The target is the META domain-containing protein from a Saprospiraceae bacterium, and the binder is a 68-residue minibinder.
Target sequence: MKIIWVMLVLIFSSSCHKSKDENLLNGEWKYVRSFKIYQSFHCYECPGFDYDSAIYHFLLKNNHEFTGRINRIECGGTVHIESEEKGKEVSSGDFHITEFTIYNKPIVTKEDTDFIDLFERVTQYYRIHHADTDVYRFLELYSGEDILLFAQKK
Starting binder sequence: GDAEVDAEVAFAVERIRDFVRFQLRKGEPRELPRRITRRFLQLADETDDPFRQRGRARIAAILAEVNA

The two are predicted to dock like this:
Amino acid sequence: MKIIWVMLVLIFSSSCHKSKDENLLNGEWKYVRSFKIYQSFHCYECPGFDYDSAIYHFLLKNNHEFTGRINRIECGGTVHIESEEKGKEVSSGDFHITEFTIYNKPIVTKEDTDFIDLFERVTQYYRIHHADTDVYRFLELYSGEDILLFAQKK
Amino acid sequence: GDAEVDAEVAFAVERIRDFVRFQLRKGEPRELPRRITRRFLQLADETDDPFRQRGRARIAAILAEVNA
């Protein structure tokens, strides 16, 4: 057998097995609040946040497509995600909205439009997967100096 | 208590550090990382918040990385 054939087989057989667990951003994310990145703030305790009453949320599928609700706005689109750090507790990387479509014509508030402006300009994410004692996973989406904080039930 | 404040400061510093270093690795313009670090330092100077002072030196070190 030629050495070249053995090397090709070894390269092919050494490919990492990837599971859907590497798509840890998938699922429903409910908006908690925004804050400036330079503010001394960490939401271990998010007083006033009621997960079941959240009116801004999105559902991410296949690490690519999303559908969302922004108060009365029904929307969806696509996102480009590239992770740079992976681990049990934290990951981060690129997060770019590549398509954004509104499906209906509702009454829209200024808060709704301000959120959309930030959401469409997200460039990075920072995902915090806390220990088993916490109820929520947290996702930070970075839009310039503004952080959009989301929660997902474990 | 002091442990809770130290934890809050550590999270804020880590968030800024990770964001800045990500921007630097991607080769992005440094204006935004520089402004963010300077705003933190400005707030530390403008507020009578002794616990924010605990993050000051670490953020100043990050600003030095941005300016390097």
Nobody has measured how tightly any of these designs bind; the structures and the verdicts on binding alike are computed predictions.

The first mutant carries three mutations, E8F, Q23K and L43S. In the starting design, E8 on helix 1 rests against the target's S40, Q23 further along the same helix hydrogen-bonds to the target's Q124, and L43 on helix 2 packs against the target's Y38. The mutant is predicted to be strongly harmful, and the starting design remains the running best. The model no longer settles on a docked arrangement, so there are no new contacts to read. One plausible factor is that serine offers Y38 much less greasy surface than leucine does, but the three mutations come together and none can be singled out.

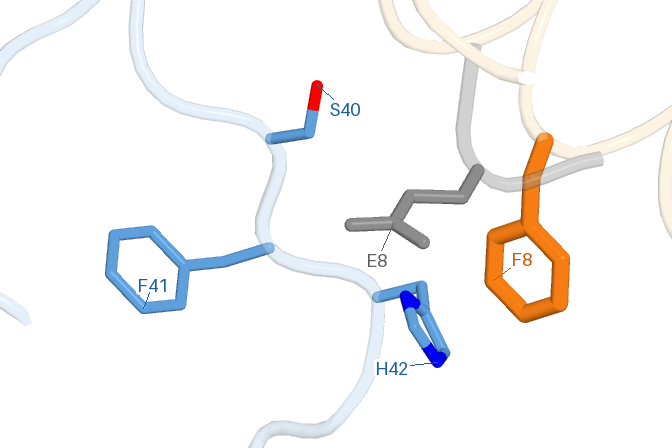
Close-up of E8F with the target's S40, F41 and H42; the old side chain is gray, the new one orange and the target's residues blue. Dashes in these pictures mark polar contacts in a single prediction; the text follows the consensus of the predictions, so the two can differ.

The next mutant combines E8N, F22L and F40L. E8 again starts from its contact with S40. F22, on helix 1, packs on the target's E84, G93, D94 and Q124, while F40, on helix 2, packs on Y38. Together these mutations are predicted to impair binding severely, and the running best does not change. Again the prediction gives no dependable placement on the target. Two of the three mutations swap an aromatic ring for a smaller aliphatic side chain, which may cost contact area, though the test does not separate them from E8N.

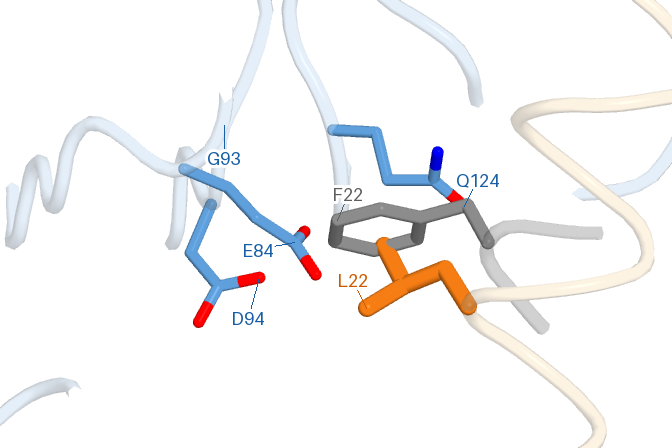
Close-up of F22L with the target's E84, G93, D94 and Q124.

Now a single mutation, F19Y, in the middle of helix 1. F19 packs on the target's I37, Q124 and Y142. The change keeps the aromatic ring and adds a hydroxyl group. It is predicted to be helpful, and F19Y becomes the running best. Y19 holds all three earlier contacts, adds packing on G144 and hydrogen-bonds to that residue's backbone. The gain probably comes from adding a polar contact without giving up the ring. Not everything moves in its favor: D18 loses its hydrogen bond to Y126 and now lies near the like-charged E85, and I36 no longer packs on Y38.

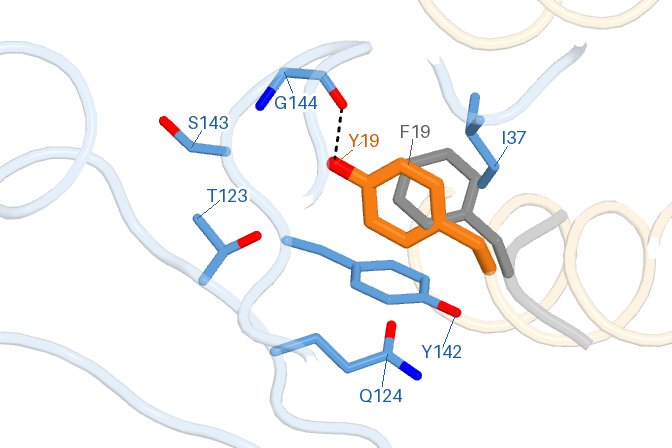
Close-up of F19Y with the target's I37, T123, Q124, Y142, S143 and G144.

R15W changes another helix 1 position. R15 packs on the target's F35, I37, Y126 and Y142 and forms a salt bridge with E140. Tryptophan is large and aromatic but carries no charge. The mutation is predicted to be strongly harmful, so the running best still has R15. No reliable docked pose comes out of the prediction. Since this is a lone mutation, the loss belongs to it, and the likely reason is that tryptophan cannot replace the arginine's charge pairing with E140.

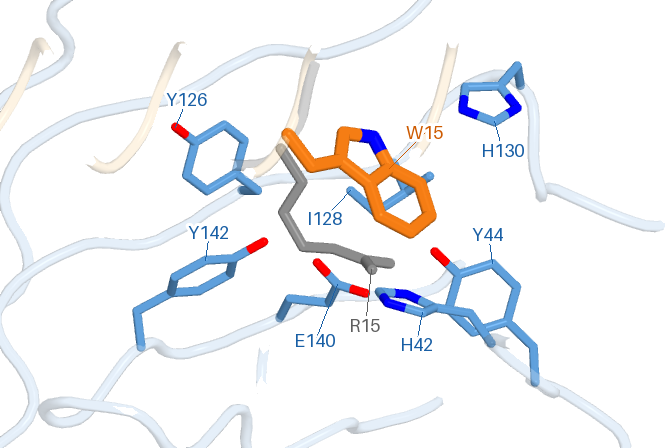
Close-up of R15W with the target's H42, Y44, Y126, I128, H130, E140 and Y142.

R25Y sits toward the end of helix 1, where R25 makes a salt bridge with the target's E84. Tyrosine is polar at its tip but neutral. This mutation is predicted to impair binding, though less drastically than R15W, and is not carried forward. Y25 makes only glancing contact with E84. R15 picks up a hydrogen bond to Y44, which evidently does not make up the difference in the prediction. Losing a positive charge opposite an acidic residue is the likeliest cause.

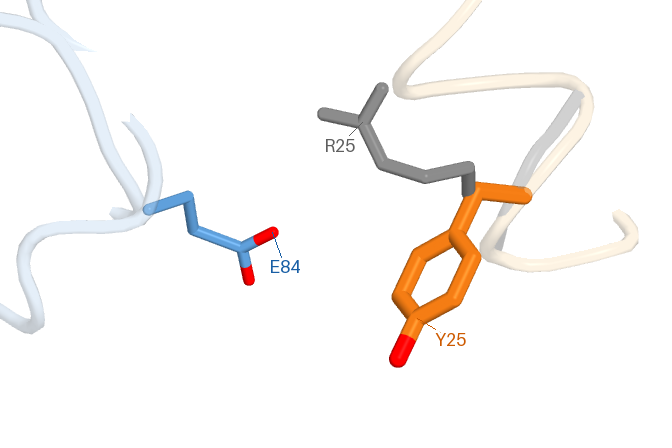
Close-up of R25Y with the target's E84.

The following mutant has R25D, R35F and R39D. R25 pairs with E84 as before; R35, on helix 2, forms a salt bridge with the target's E145; and R39, one turn further along, packs on Y38. All three positive charges disappear, and two become negative. The mutant is predicted to be strongly harmful, and the running best keeps its arginines. The model finds no trustworthy pose. An acidic residue facing E84 should repel it, and phenylalanine cannot pair with E145, so charge probably matters here, but the share of each mutation stays unknown.

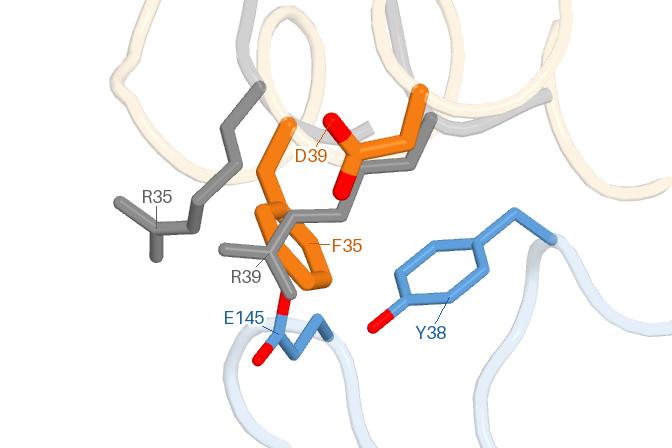
Close-up of R39D and R35F, with the variant laid onto the earlier design's pose, and the target's Y38 and E145.

Y19I, L32Y and L43I are tried together. Y19 now packs on I37, Q124, Y142 and G144 and hydrogen-bonds to the backbone of G144. L32, at the start of helix 2, packs on G144 as well, and L43 packs on Y38. The combination is predicted to impair binding severely, leaving the running best in place. Its position on the target can no longer be predicted with confidence. Isoleucine has neither the ring nor the hydroxyl of Y19, a likely contributor, but the other two mutations may share the blame.

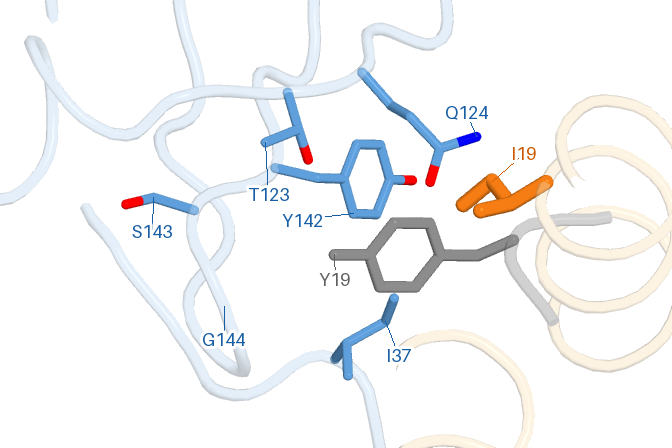
Close-up of Y19I with the target's I37, T123, Q124, Y142, S143 and G144.

The next mutant changes three helix 1 positions: D18W, Y19M and F22N. D18 lies close to the like-charged E85, Y19 has the contacts just described, and F22 packs on E84, D94, T123 and Q124. The mutant is predicted to be strongly harmful and is set aside. This time contacts can still be read. W18 packs on S92 and Y126, but M19 keeps only I37 and Y142, and N22 keeps only Q124. K26 also loses its salt bridge with E84. New contacts from R15 and F51 do not rescue the prediction. The shrunken contacts at 19 and 22 are a reasonable explanation, with the effect of D18W unresolved.

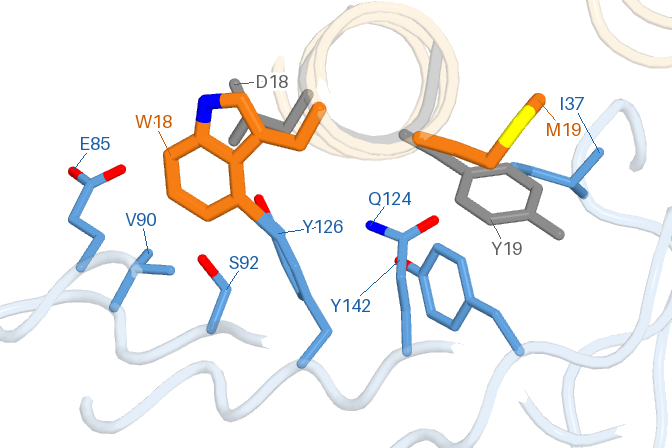
Close-up of D18W and Y19M with the target's I37, E85, V90, S92, Q124, Y126 and Y142.

P33A is a single mutation near the start of helix 2. P33 has no lasting contact with the target, so any effect would have to be indirect. The mutation is predicted to be harmless: the mutant ranks about level with the running best, which keeps its proline. A33 makes no lasting target contact either, in keeping with a position that does little at the interface.

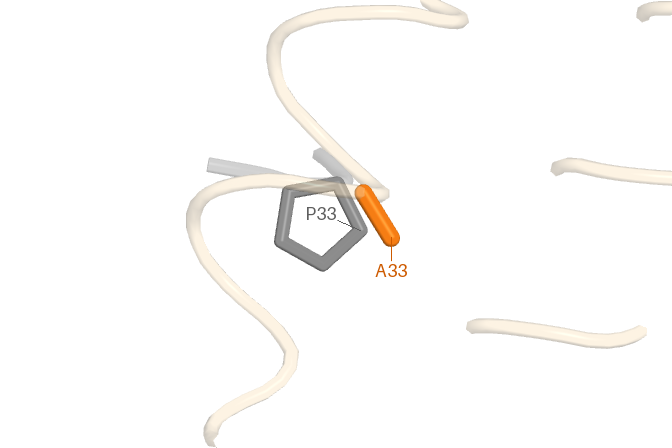
Close-up of P33A, where no target residue is close enough to be drawn.

R39E returns to helix 2 and reverses the charge of a residue that packs on Y38. It, too, is predicted to be harmless, and the running best stays as it is. E39 still packs on Y38. Elsewhere, R15 gains a hydrogen bond to Y44 while F11 loses its packing on H130. R39 has no salt bridge to lose, which may be why its charge seems to matter little here.

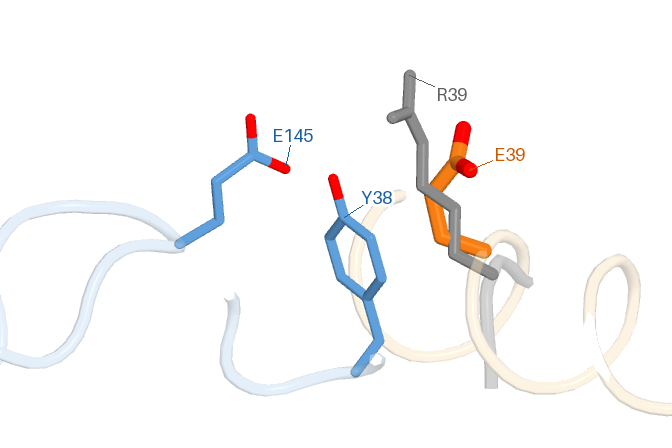
Close-up of R39E with the target's Y38 and E145.

Y19N, R25L and F40W come as a set. Y19 packs on I37, Q124, Y142 and G144 and hydrogen-bonds to the backbone of G144; R25 pairs with E84; F40 packs on Y38. The set is predicted to be strongly harmful and goes no further. N19 keeps I37 and Y142 and hydrogen-bonds to Q124, but its contacts with G144 are gone. L25 has no lasting target contact, while W40 still packs on Y38. D18 regains its hydrogen bond to Y126. The lost aromatic ring at 19 and the lost charge at 25 are the likelier problems, though the mutant cannot apportion the damage.

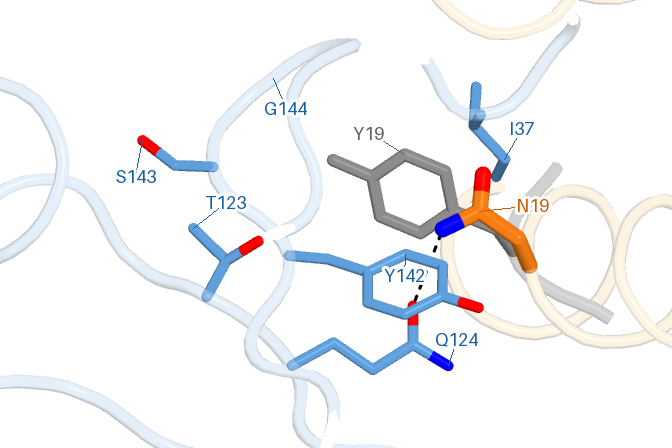
Close-up of Y19N with the target's I37, T123, Q124, Y142, S143 and G144.

K26N tests the residue next to R25. K26 forms salt bridges with two acidic target residues, E84 and D94. Asparagine is shorter and neutral. The mutation is predicted to impair binding, and K26 remains in the running best. N26 only grazes D94. As with R25Y, the probable reason is the loss of a positive charge facing acidic residues.

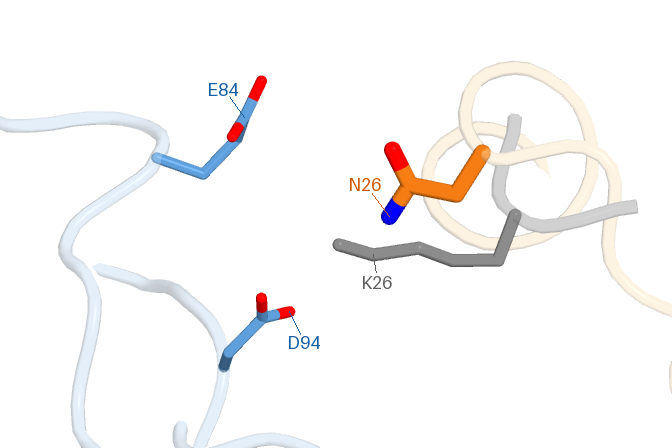
Close-up of K26N with the target's E84 and D94.

F22I, L32F and R39E make up the next mutant. F22 packs on E84, D94, T123 and Q124, L32 on G144, and R39 on Y38. Binding is predicted to be strongly impaired, so none of the three is kept. The model offers no dependable pose. R39E alone is predicted to be harmless, which points suspicion toward F22I, L32F or some interplay among the mutations. Isoleucine lacks the aromatic ring of F22, a possible factor, but L32F is not separated from it.

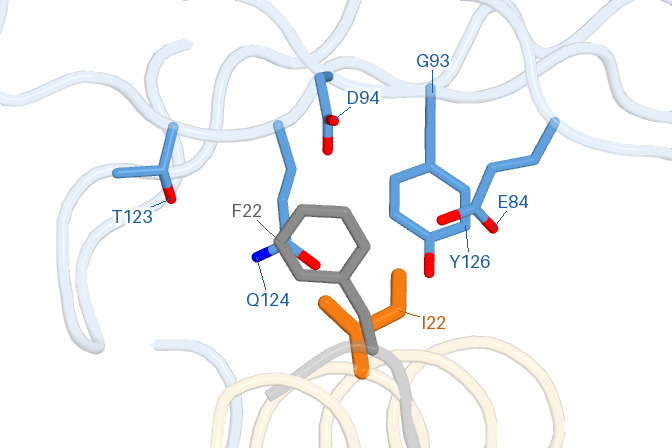
Close-up of F22I with the target's E84, G93, D94, T123, Q124 and Y126.

L32E takes the helix 2 leucine on its own. L32 packs on G144, and its neighbor in the target is the acidic E145. Glutamate replaces a greasy side chain with a negative charge. The mutation is predicted to be strongly harmful, and the running best keeps leucine. No confident placement survives. The likely cause is a charge put where a nonpolar side chain had been packing, perhaps made worse by the nearby acid.

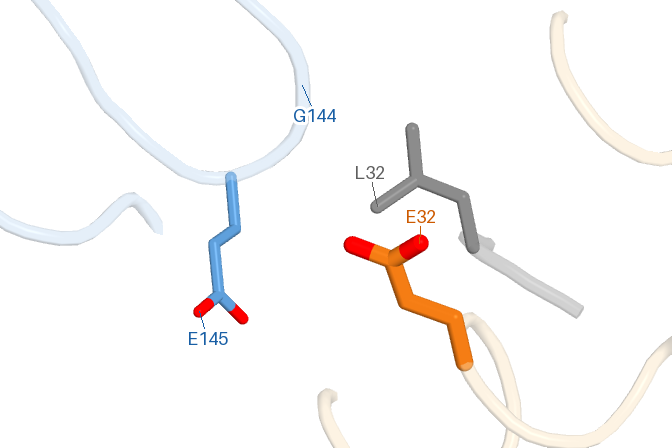
Close-up of L32E with the target's G144 and E145.

E14D, on helix 1, shortens an acidic side chain without changing its charge. E14 only skims Y126. The mutation is predicted to improve binding, and the design with Y19 and D14 becomes the running best. D14 itself touches Y126 no more than E14 did. The visible gains are at its neighbors: R15 hydrogen-bonds to Y44, and D18 to Y126. The shorter side chain may let them settle differently, but the contacts do not establish this.

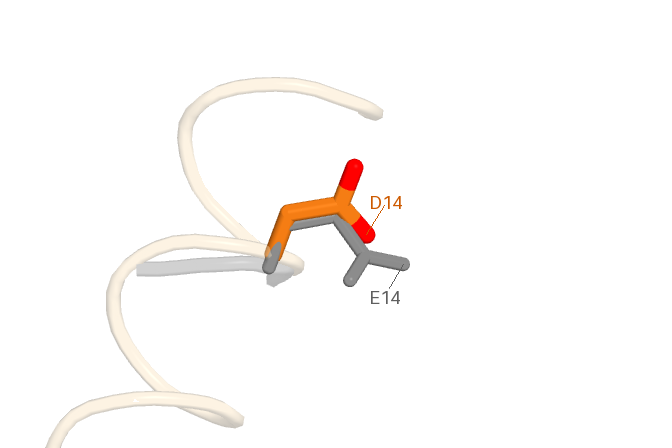
Close-up of E14D, where no target residue is close enough to be drawn.

E65A falls on helix 3, where E65 has no lasting contact with the target. Alanine removes both its charge and most of its side chain. The mutation is predicted to be strongly harmful and is dropped. A65 makes no lasting target contact either. R15 gains a hydrogen bond to Y142, but F11 stops packing on Y126, D18 loses its hydrogen bond to Y126, and Y19 no longer packs on G144. These distant losses accompany the poor prediction without explaining how residue 65 causes it.

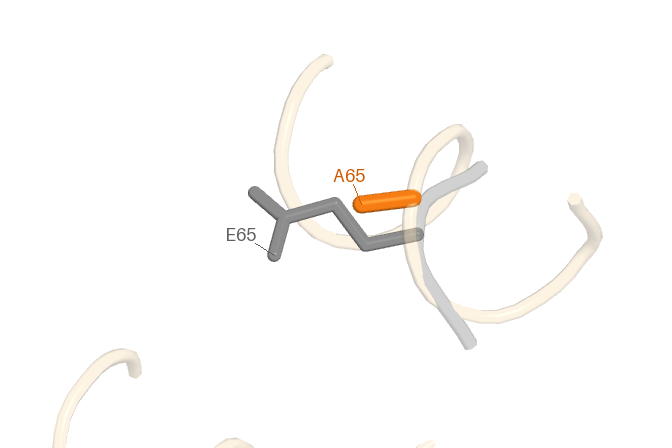
Close-up of E65A, where no target residue is close enough to be drawn.

Q23L, R52Y and N67D are introduced together. In the running best, Q23 on helix 1 has no lasting target contact, and neither does N67 near the end of helix 3. R52, at the start of helix 3, hydrogen-bonds to the backbone of Y38 and packs on Q39 and S40. The mutant is predicted to be helpful and becomes the running best. L23 lightly touches Q124, Y52 keeps the hydrogen bond to the backbone of Y38, and D67 remains without a lasting contact. R15 gains hydrogen bonds to the backbones of I37 and Q39 and packs on R127, while F11 loses contacts with Y126, I128 and H130. Tyrosine evidently can preserve a polar contact made by R52, but the improvement cannot be assigned to any one mutation.

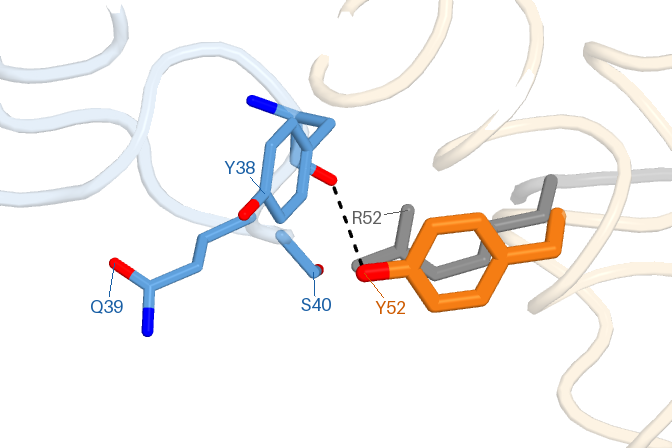
Close-up of R52Y with the target's Y38, Q39 and S40.

This mutant is the overall best. It carries F19Y, E14D, Q23L, R52Y and N67D, and is predicted to bind far better than the starting design, with a confident modelled interface.
Final binder sequence: GDAEVDAEVAFAVDRIRDYVRFLLRKGEPRELPRRITRRFLQLADETDDPFYQRGRARIAAILAEVDA

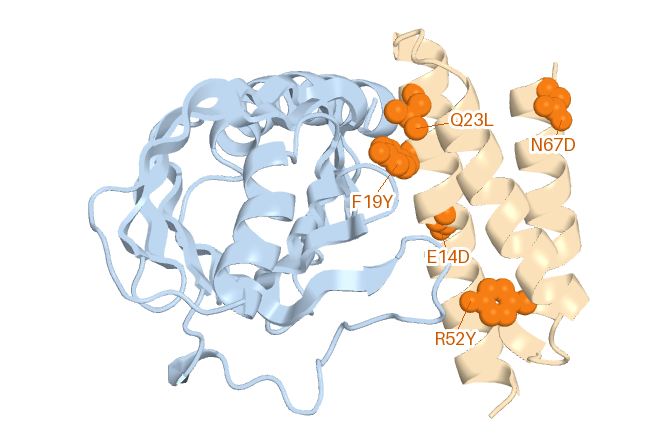
The whole final complex, with the target pale blue, the binder pale orange and the side chains that differ from the start as orange spheres.

The predictions favor a binder that meets this target's acidic residues with positive charge. R25 and K26 face E84, E85 and D94, and replacing either one alone with a neutral residue is predicted to be harmful. R15 also looks essential: it hydrogen-bonds to the backbones of I37, Q39 and F41 in the final model, and R15W is strongly harmful. R35 pairs with E145, but its only mutation came in company, so its own weight is unproven.

Between these charges, position 19 favors an aromatic ring with a hydroxyl group, which reaches I37, Y142 and G144. Isoleucine, methionine and asparagine there all appear in strongly harmful mutants, though never alone. F22 shows the same pattern with leucine, asparagine and isoleucine, so keeping phenylalanine is the safer choice.

On helix 2, position 32 favors a nonpolar side chain against G144, and glutamate is to be avoided. F40 and L43 pack on Y38 and are best left alone, with the caution that their mutations were tested only in groups. R39 is more forgiving, since glutamate alone is harmless there. On helix 3, Y52 suits the backbone of Y38. Finally, a residue away from the interface is not automatically free to change: P33A is harmless, yet E65A is strongly harmful for reasons the contacts leave open.